User: The target is the Activator of Hsp90 ATPase homologue 1/2-like C-terminal domain-containing protein from Flavobacterium.

Target sequence: MITVQNTIHASIDKVWDFWTLPEHIKKWNIAIDDWFTQEVDNDLSEGGKFKYKMSKKDGSLSFDFEGIYTKVENLSLIEYRLDDNRTGKVSFEHNGNTVKITETFEPTKQDSESMQEKWCQTVIDNLKKYVENN

Starting minibinder sequence: SMTEEERIARIAELLEIQEDLLEELVKDVPDRDVAEQMKENFEKTAENGDVDAAEKLRSAVGDFIKKNPENITAIELYSAISENMFLLRF

Here is the predicted structure of the unmutated complex.
């Protein structure tokens, strides 16, 4: 299991909305400058599906990242399962105007664990910056 | 704007990045003929500035990404090849 985390200075309602709403996901779900999240479909409910279309800015390649939600506890916990049955969870621990977001997931064995951790930590750090500046 | 010296230095840097990422990626390429073709196309790019070989390598990495969309090594390699191809044309 790989764990990434950050502490965001904002209300839990703001952090939850920014994590879950497609218009926000498209802004922070970027870990490399020449790619962007082009489309987001996000049915945030138990058994609901998500799909992020990741696209290279030059138009040469697109691919989908997708899965299903296995648990959704409002303002607190999201659990998901990917198409290859690997699982992950996102927990939100809040105290006043501070939220600790923690994502724990099963890495693929078909790539470096350090690369996966670096990528996911970068995305969480981008979320922090985006939430705190908007 | 980038100077000719800066362009040449960046191309060399990108080739080193590609070499390292490709070495890791080929461990996960199940078809050994595909893996060897990737290595051959990289070598043609590195030795000759062969833009057509670079495009063949990028295409093969792109095919891998479509089958393995969460492979970060492949995504970063695709980006490095793409920038290198852009610089090689100018």
């Amino acid at each position: 299991m790989i764990t990434v985390q950050n502490t965001i200075h904002a209300s839990i309602d703001k952090v939850w909305d920014f994590w879950t709403l497609p218009e926000h996901i498209k802004k922070w779900n970027i870990a490399i400058d020449d790619w962007f999240t082009q489309e987001v479909d996000n049915d945030l409910s138990e058994g609901g599906k998500f799909k992020y279309k990741m696209s290279k800015k030059d138009g040469s390649l697109s691919f989908d990242f997708e899965g299903i939600y296995t648990k959704v506890e409002n303002l607190s916990l999201i659990e998901y399962r990917l198409d290859d049955n690997r699982t992950g969870k996102v927990s939100f621990e809040h105290n006043g105007n501070t939220v600790k977001i923690t994502e724990t997931f099963e890495p693929t064995k078909q790539d470096s664990e350090s690369m996966q951790e670096k990528w996911c930590q970068t995305v969480i750090d981008n979320l922090k910056k985006y939430v705190e500046n908007n | 704007s980038m100077t000719e010296e800066e362009r040449i230095a960046r191309i060399a840097e990108l080739l080193e990045i590609q070499e390292d990422l490709l070495e890791e990626l080929v461990k996960d390429v199940p078809d050994r003929d595909v893996a060897e073709q990737m290595k051959e196309n990289f070598e043609k790019t590195a030795e000759n500035g062969d833009v057509d070989a670079a495009e063949k390598l990028r295409s093969a990495v792109g095919d891998f990404i479509k089958k393995n969309p969460e492979n970060i090594t492949a995504i970063e390699l695709y980006s490095a090849i793409s920038e290198n191809m852009f610089l090689l044309r100018f």

Expert: All structures and binding outcomes here are computer predictions, not measurements.

User: How does mutating the binder's glycine 62 to tyrosine affect the favourability of binding?

Expert: Predicted favourability drops sharply. Gly62, in helix 3, just grazes the target's Leu61, and with tyrosine the binder has no reliable placement. There may be no room for a ring.

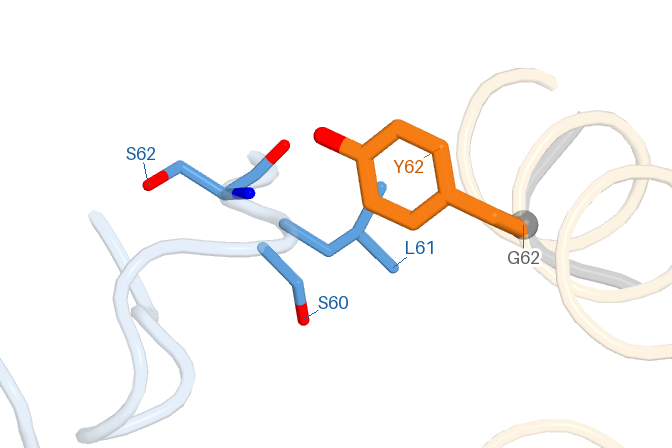
Glycine 62 (gray) to tyrosine (orange), overlaid on the earlier pose, with target Ser60, Leu61 and Ser62 in blue. In every panel, a dashed line is a polar contact in that particular model; the description keeps to bonds found in a majority of the models.

User: Tell me plainly whether proline 69 to tryptophan helps or harms.

Expert: It greatly harms predicted binding. This loop proline rests against the target's Phe63, while the tryptophan candidate finds no convincing fit. Proline's compact, rigid ring probably shapes the loop for this surface.

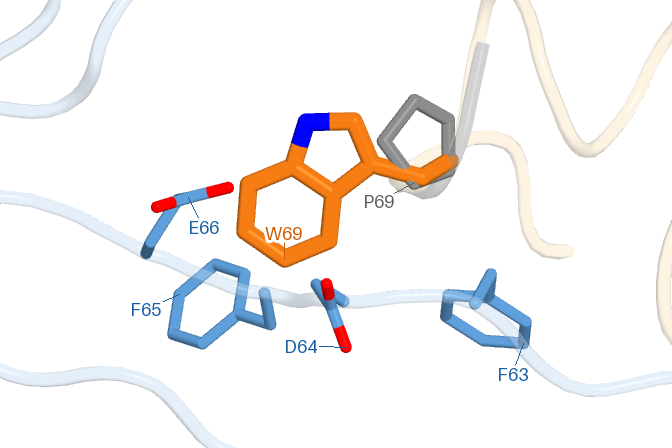
Proline 69 to tryptophan, overlaid on the earlier pose beside target Phe63 and Phe65.

User: After tyrosine 78 to phenylalanine, how well does the binder bind?

Expert: About as well as before, by prediction, so the starting design remains the incumbent. Tyr78, in helix 4, lies against the target's Lys56, Ser60 and Leu61 and hydrogen-bonds to Ser60. Phenylalanine loses the bond but keeps the packing, suggesting that the ring does most of the work.

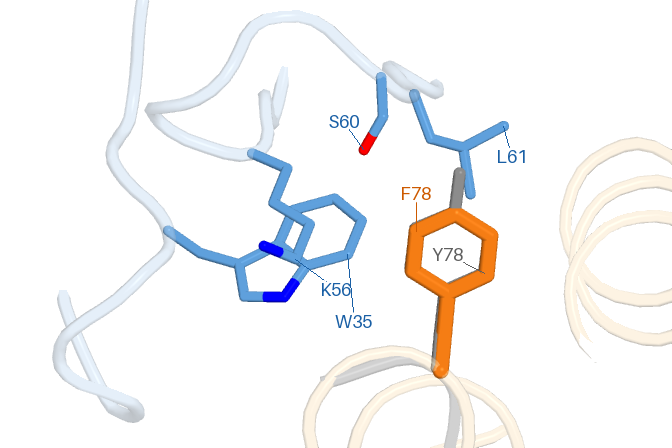
Tyrosine 78 to phenylalanine, with target Trp35, Lys56, Ser60 and Leu61.

User: Could isoleucine 72 to arginine cost the binder some grip?

Expert: Yes, the predicted grip loosens. Ile72, in helix 4, nestles against the target's Met115, Gln116 and Trp119, and its backbone hydrogen-bonds to Asp111. Arginine leaves the docking uncertain, perhaps because a long, charged side chain suits this largely nonpolar patch poorly.

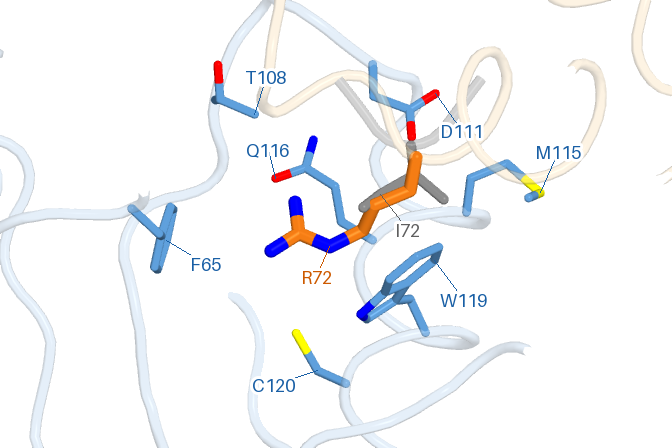
Isoleucine 72 to arginine, with target Asp111, Met115, Gln116 and Trp119.

User: What does isoleucine 72 to glycine do to the favourability of binding?

Expert: It goes down in the prediction. The backbone bond to the target's Asp111 survives, but the side-chain packing vanishes, and binder Asp28 leaves target Gln110. New contacts elsewhere, including binder Glu76 against target Ile32, apparently cannot compensate.

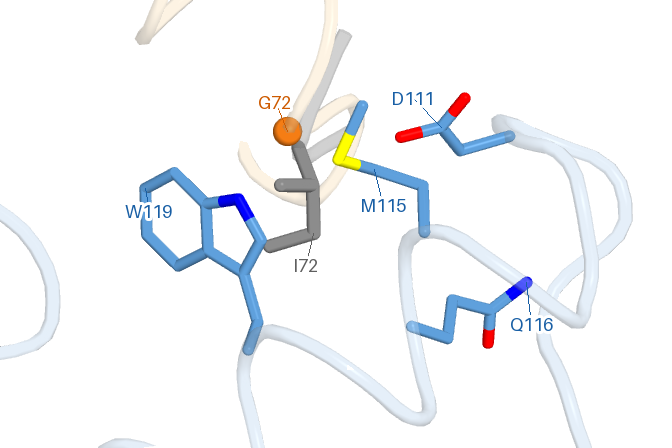
Isoleucine 72 to glycine, with target Asp111, Met115, Gln116 and Trp119.

User: Does leucine 21 to isoleucine help or harm?

Expert: It harms modelled binding. Leu21, in helix 1, only brushes the target's Met115, and isoleucine makes no lasting contact. So small a contact change does not readily explain the loss.

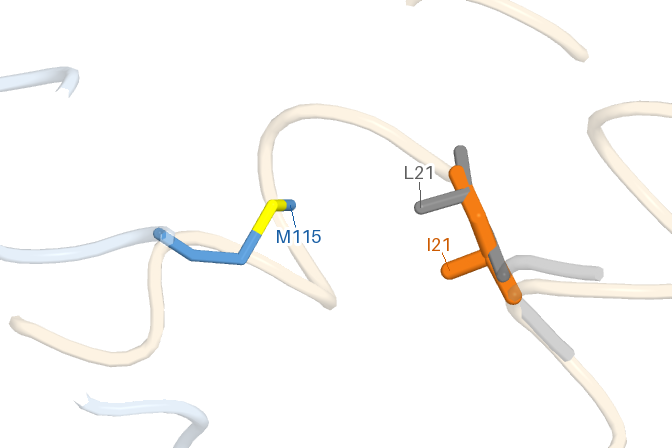
Leucine 21 to isoleucine, with target Met115.

User: How well does the binder bind after glutamate 70 to lysine?

Expert: Far less well, the prediction says. Glu70, in the loop, touches the target's Phe65 and forms a salt bridge with its Arg86, though it also sits near the negative Asp84. The lysine candidate has no dependable binding position, possibly because Arg86 repels the new positive charge.

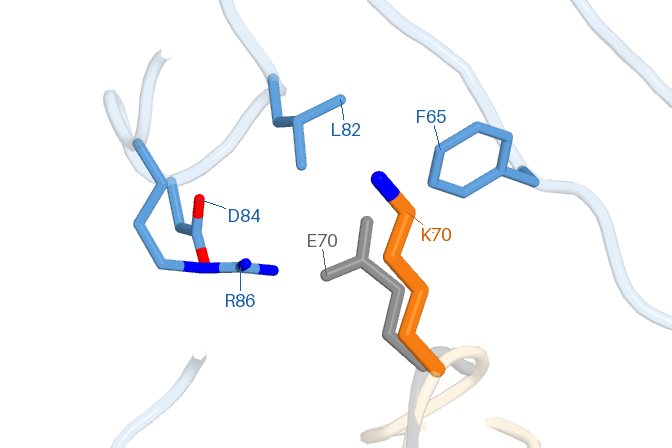
Glutamate 70 to lysine, overlaid on the earlier pose beside target Phe65, Asp84 and Arg86.

User: Could aspartate 28 to tryptophan loosen the grip?

Expert: No, the predicted grip tightens, and this candidate becomes the incumbent. Asp28, in helix 1, touches the target's Gln110, while tryptophan reaches Lys109 as well. Its broad ring plausibly covers the nonpolar stretches of these loop side chains.

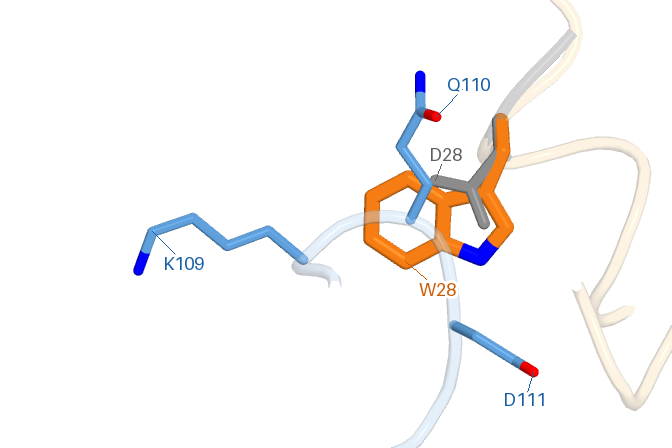
Aspartate 28 to tryptophan, with target Lys109, Gln110 and Asp111.

User: With Trp28 carried forward, how does tyrosine 78 to leucine affect favourability?

Expert: Computed favourability falls steeply. In this incumbent, Tyr78 touches the target's Trp35 along with its earlier partners. Leucine yields no trustworthy complex, which suggests that hydrophobicity alone cannot replace a flat ring.

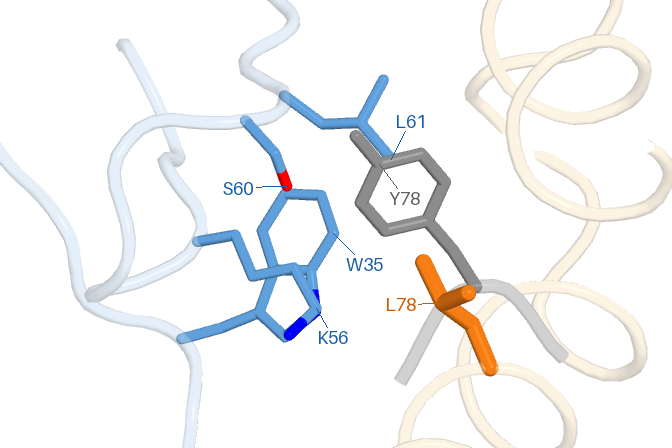
Tyrosine 78 to leucine, with target Trp35, Lys56, Ser60 and Leu61.

User: Plainly, does tyrosine 78 to valine help or harm?

Expert: It badly harms predicted binding. Valine still meets the target's Lys56 and Leu61 but loses Trp35 and Ser60, presumably for lack of reach. Binder Ile65 also leaves target Leu61, and gains such as a hydrogen bond from binder Ser82 to target Lys56 do not rescue the candidate.

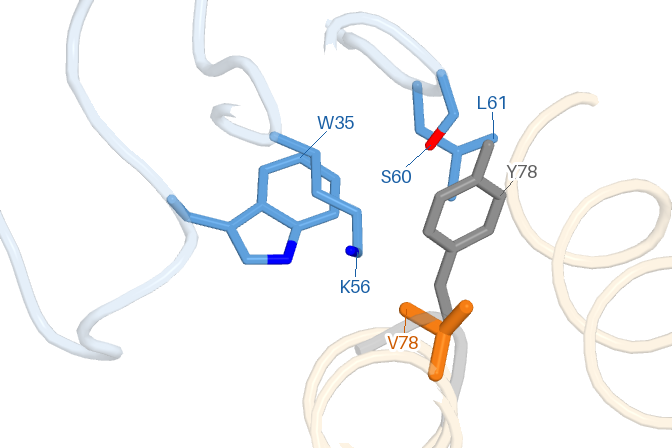
Tyrosine 78 to valine, with target Trp35, Lys56, Ser60 and Leu61.

User: After threonine 73 to tyrosine, how well does it bind?

Expert: It is expected to bind much less well. Thr73, early in helix 4, hydrogen-bonds to the target's Asp111 through backbone and side chain. With tyrosine no clear docking emerges, perhaps because the ring crowds the site and carries its hydroxyl too far out.

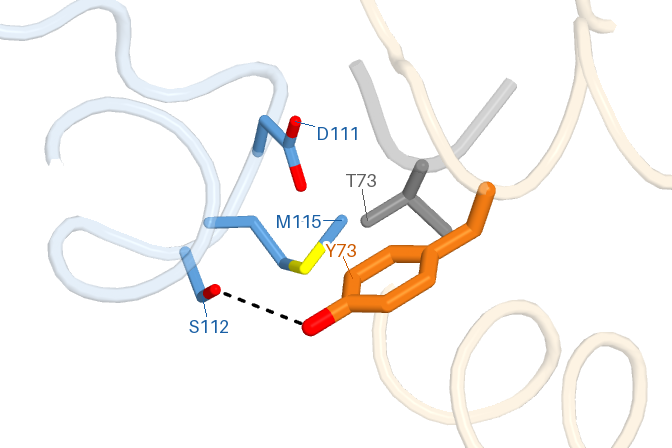
Threonine 73 to tyrosine, with target Asp111, Ser112 and Met115.

User: Might threonine 73 to arginine cost some grip?

Expert: Yes, the modelled grip weakens. Arginine trades threonine's hydrogen bonds for a salt bridge to the target's Asp111 and a hydrogen bond to its Ser112. Binder Ile72, Ile75 and Glu76 lose their packing against target Gln116, Trp119 and Met115, respectively, so the long side chain may unseat the helix.

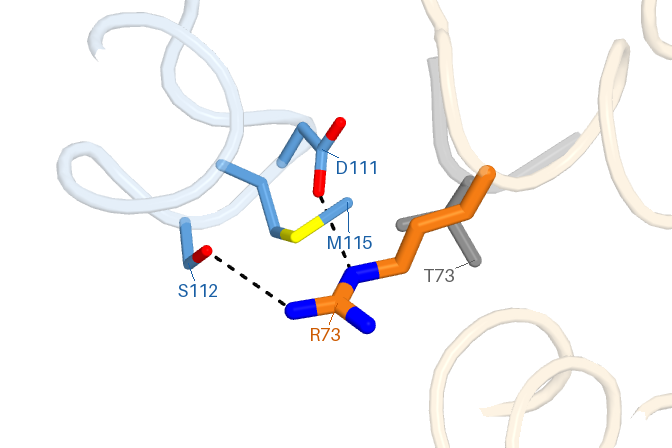
Threonine 73 to arginine, with target Asp111, Ser112 and Met115.

User: How does favourability respond to tyrosine 78 to arginine?

Expert: It is predicted to plunge. The ring that lies against the target's Trp35, Lys56 and Leu61 is gone, and the binder cannot be placed with confidence. A positive charge beside Lys56 may add to the cost.

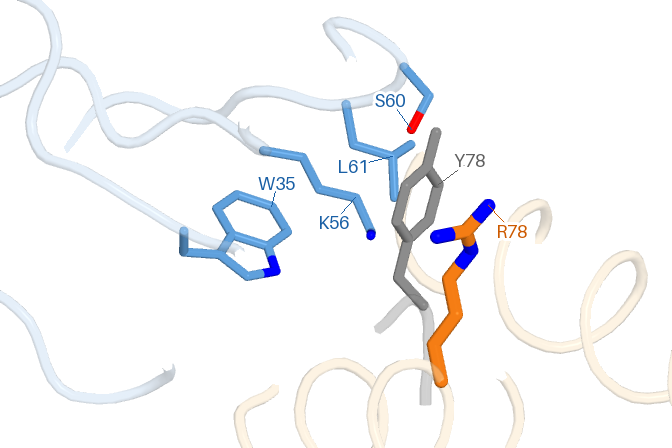
Tyrosine 78 to arginine, with target Trp35, Lys56, Ser60 and Leu61.

User: Does tyrosine 78 to phenylalanine help or harm now that the binder has Trp28?

Expert: Here it harms predicted binding. Phenylalanine keeps the target's Lys56, Ser60 and Leu61 but lacks the Ser60 hydrogen bond and the Trp35 contact. Tyrosine does not pack against Trp35 in the starting design, which may be why the same mutation is neutral there.

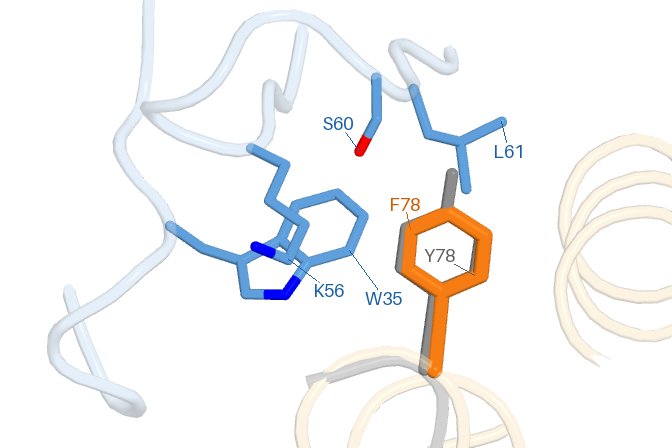
Tyrosine 78 to phenylalanine, with target Trp35, Lys56, Ser60 and Leu61.

User: How well does the binder hold after asparagine 71 to alanine?

Expert: Far less well, as modelled. Asn71, in the loop, hydrogen-bonds to the backbone of the target's Gln110 and leans on Asp111. Alanine's methyl cannot make that bond, and the bound arrangement becomes uncertain, so the amide probably anchors the loop.

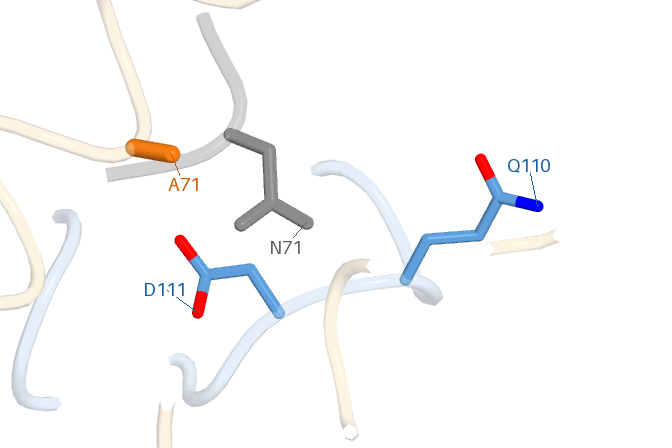
Asparagine 71 to alanine, overlaid on the earlier pose beside target Gln110 and Asp111.

User: Could glutamate 70 to glycine cost the binder some grip?

Expert: No, the predicted grip tightens greatly, making this the incumbent. Glycine gives up the salt bridge to the target's Arg86 and the packing against Phe65, merely skimming Phe63, Phe65 and Asp111. Binder Trp28 shifts from target Lys109 to Asp111. These contacts do not explain the gain, though glycine may let the loop relax or spare it from partly burying a charge.

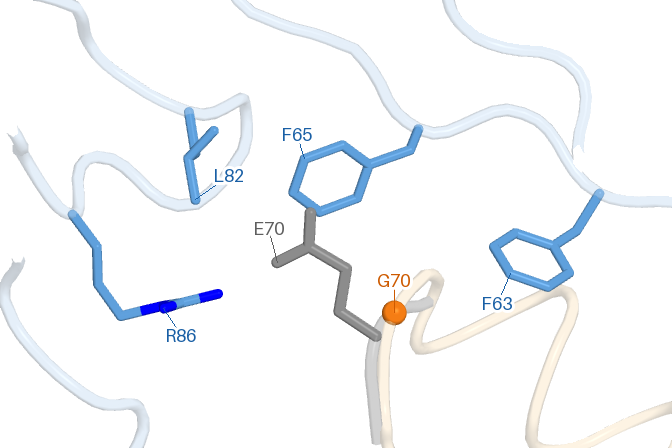
Glutamate 70 to glycine, with target Phe63, Phe65 and Arg86.

User: With Trp28 and Gly70 kept, how does alanine 60 to serine affect favourability?

Expert: Predicted favourability is essentially unchanged, and the incumbent stays. Neither side chain at this helix 3 position keeps contact with the target, so the hydroxyl seems to add nothing to the interface.

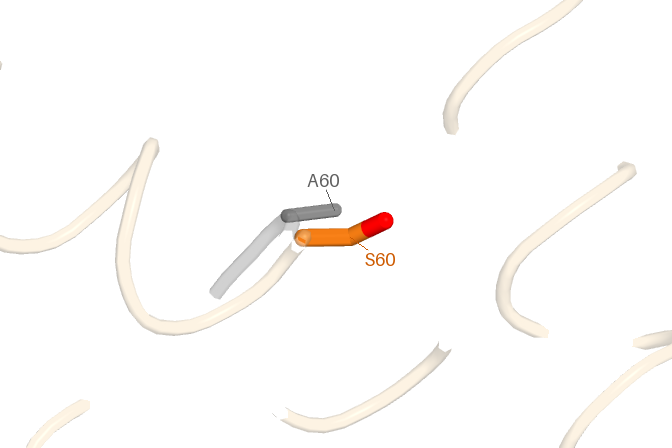
Alanine 60 to serine, with no target residue near enough to draw.

User: Which candidate is best overall, and what does this target want from a binder?

Expert: The best combines aspartate 28 to tryptophan with glutamate 70 to glycine. It has a confidently modelled interface and is predicted to bind far better than the start.

Final sequence: SMTEEERIARIAELLEIQEDLLEELVKWVPDRDVAEQMKENFEKTAENGDVDAAEKLRSAVGDFIKKNPGNITAIELYSAISENMFLLRF

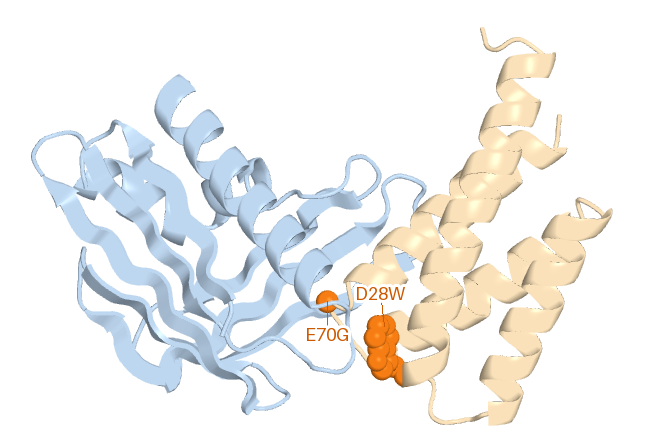
The final complex, with the target pale blue, the binder pale orange and the mutated positions 28 and 70 as orange spheres.

The predictions favour an interface carried by the binder's helix 4 and the loop before it. Position 78 prefers an aromatic ring, ideally tyrosine, beside the target's Trp35, Lys56 and Ser60. Position 72 suits nonpolar isoleucine against target Met115 and Trp119, while compact, polar Asn71 and Thr73 hydrogen-bond to target Gln110 and Asp111. Binder Arg58, Ile65, Lys66, Ile75, Glu76 and Ser79 also make contacts, but no mutation tests them.

Around that core, the predictions favour a broad tryptophan at binder position 28, leucine at 21, proline at 69 and glycine at 62 and 70. They disfavour bulky aromatics at 62, 69 and 73, the positive side chains tried at 70, 72, 73 and 78, aliphatic replacements at 78, and trimming the side chains at 71 or 72.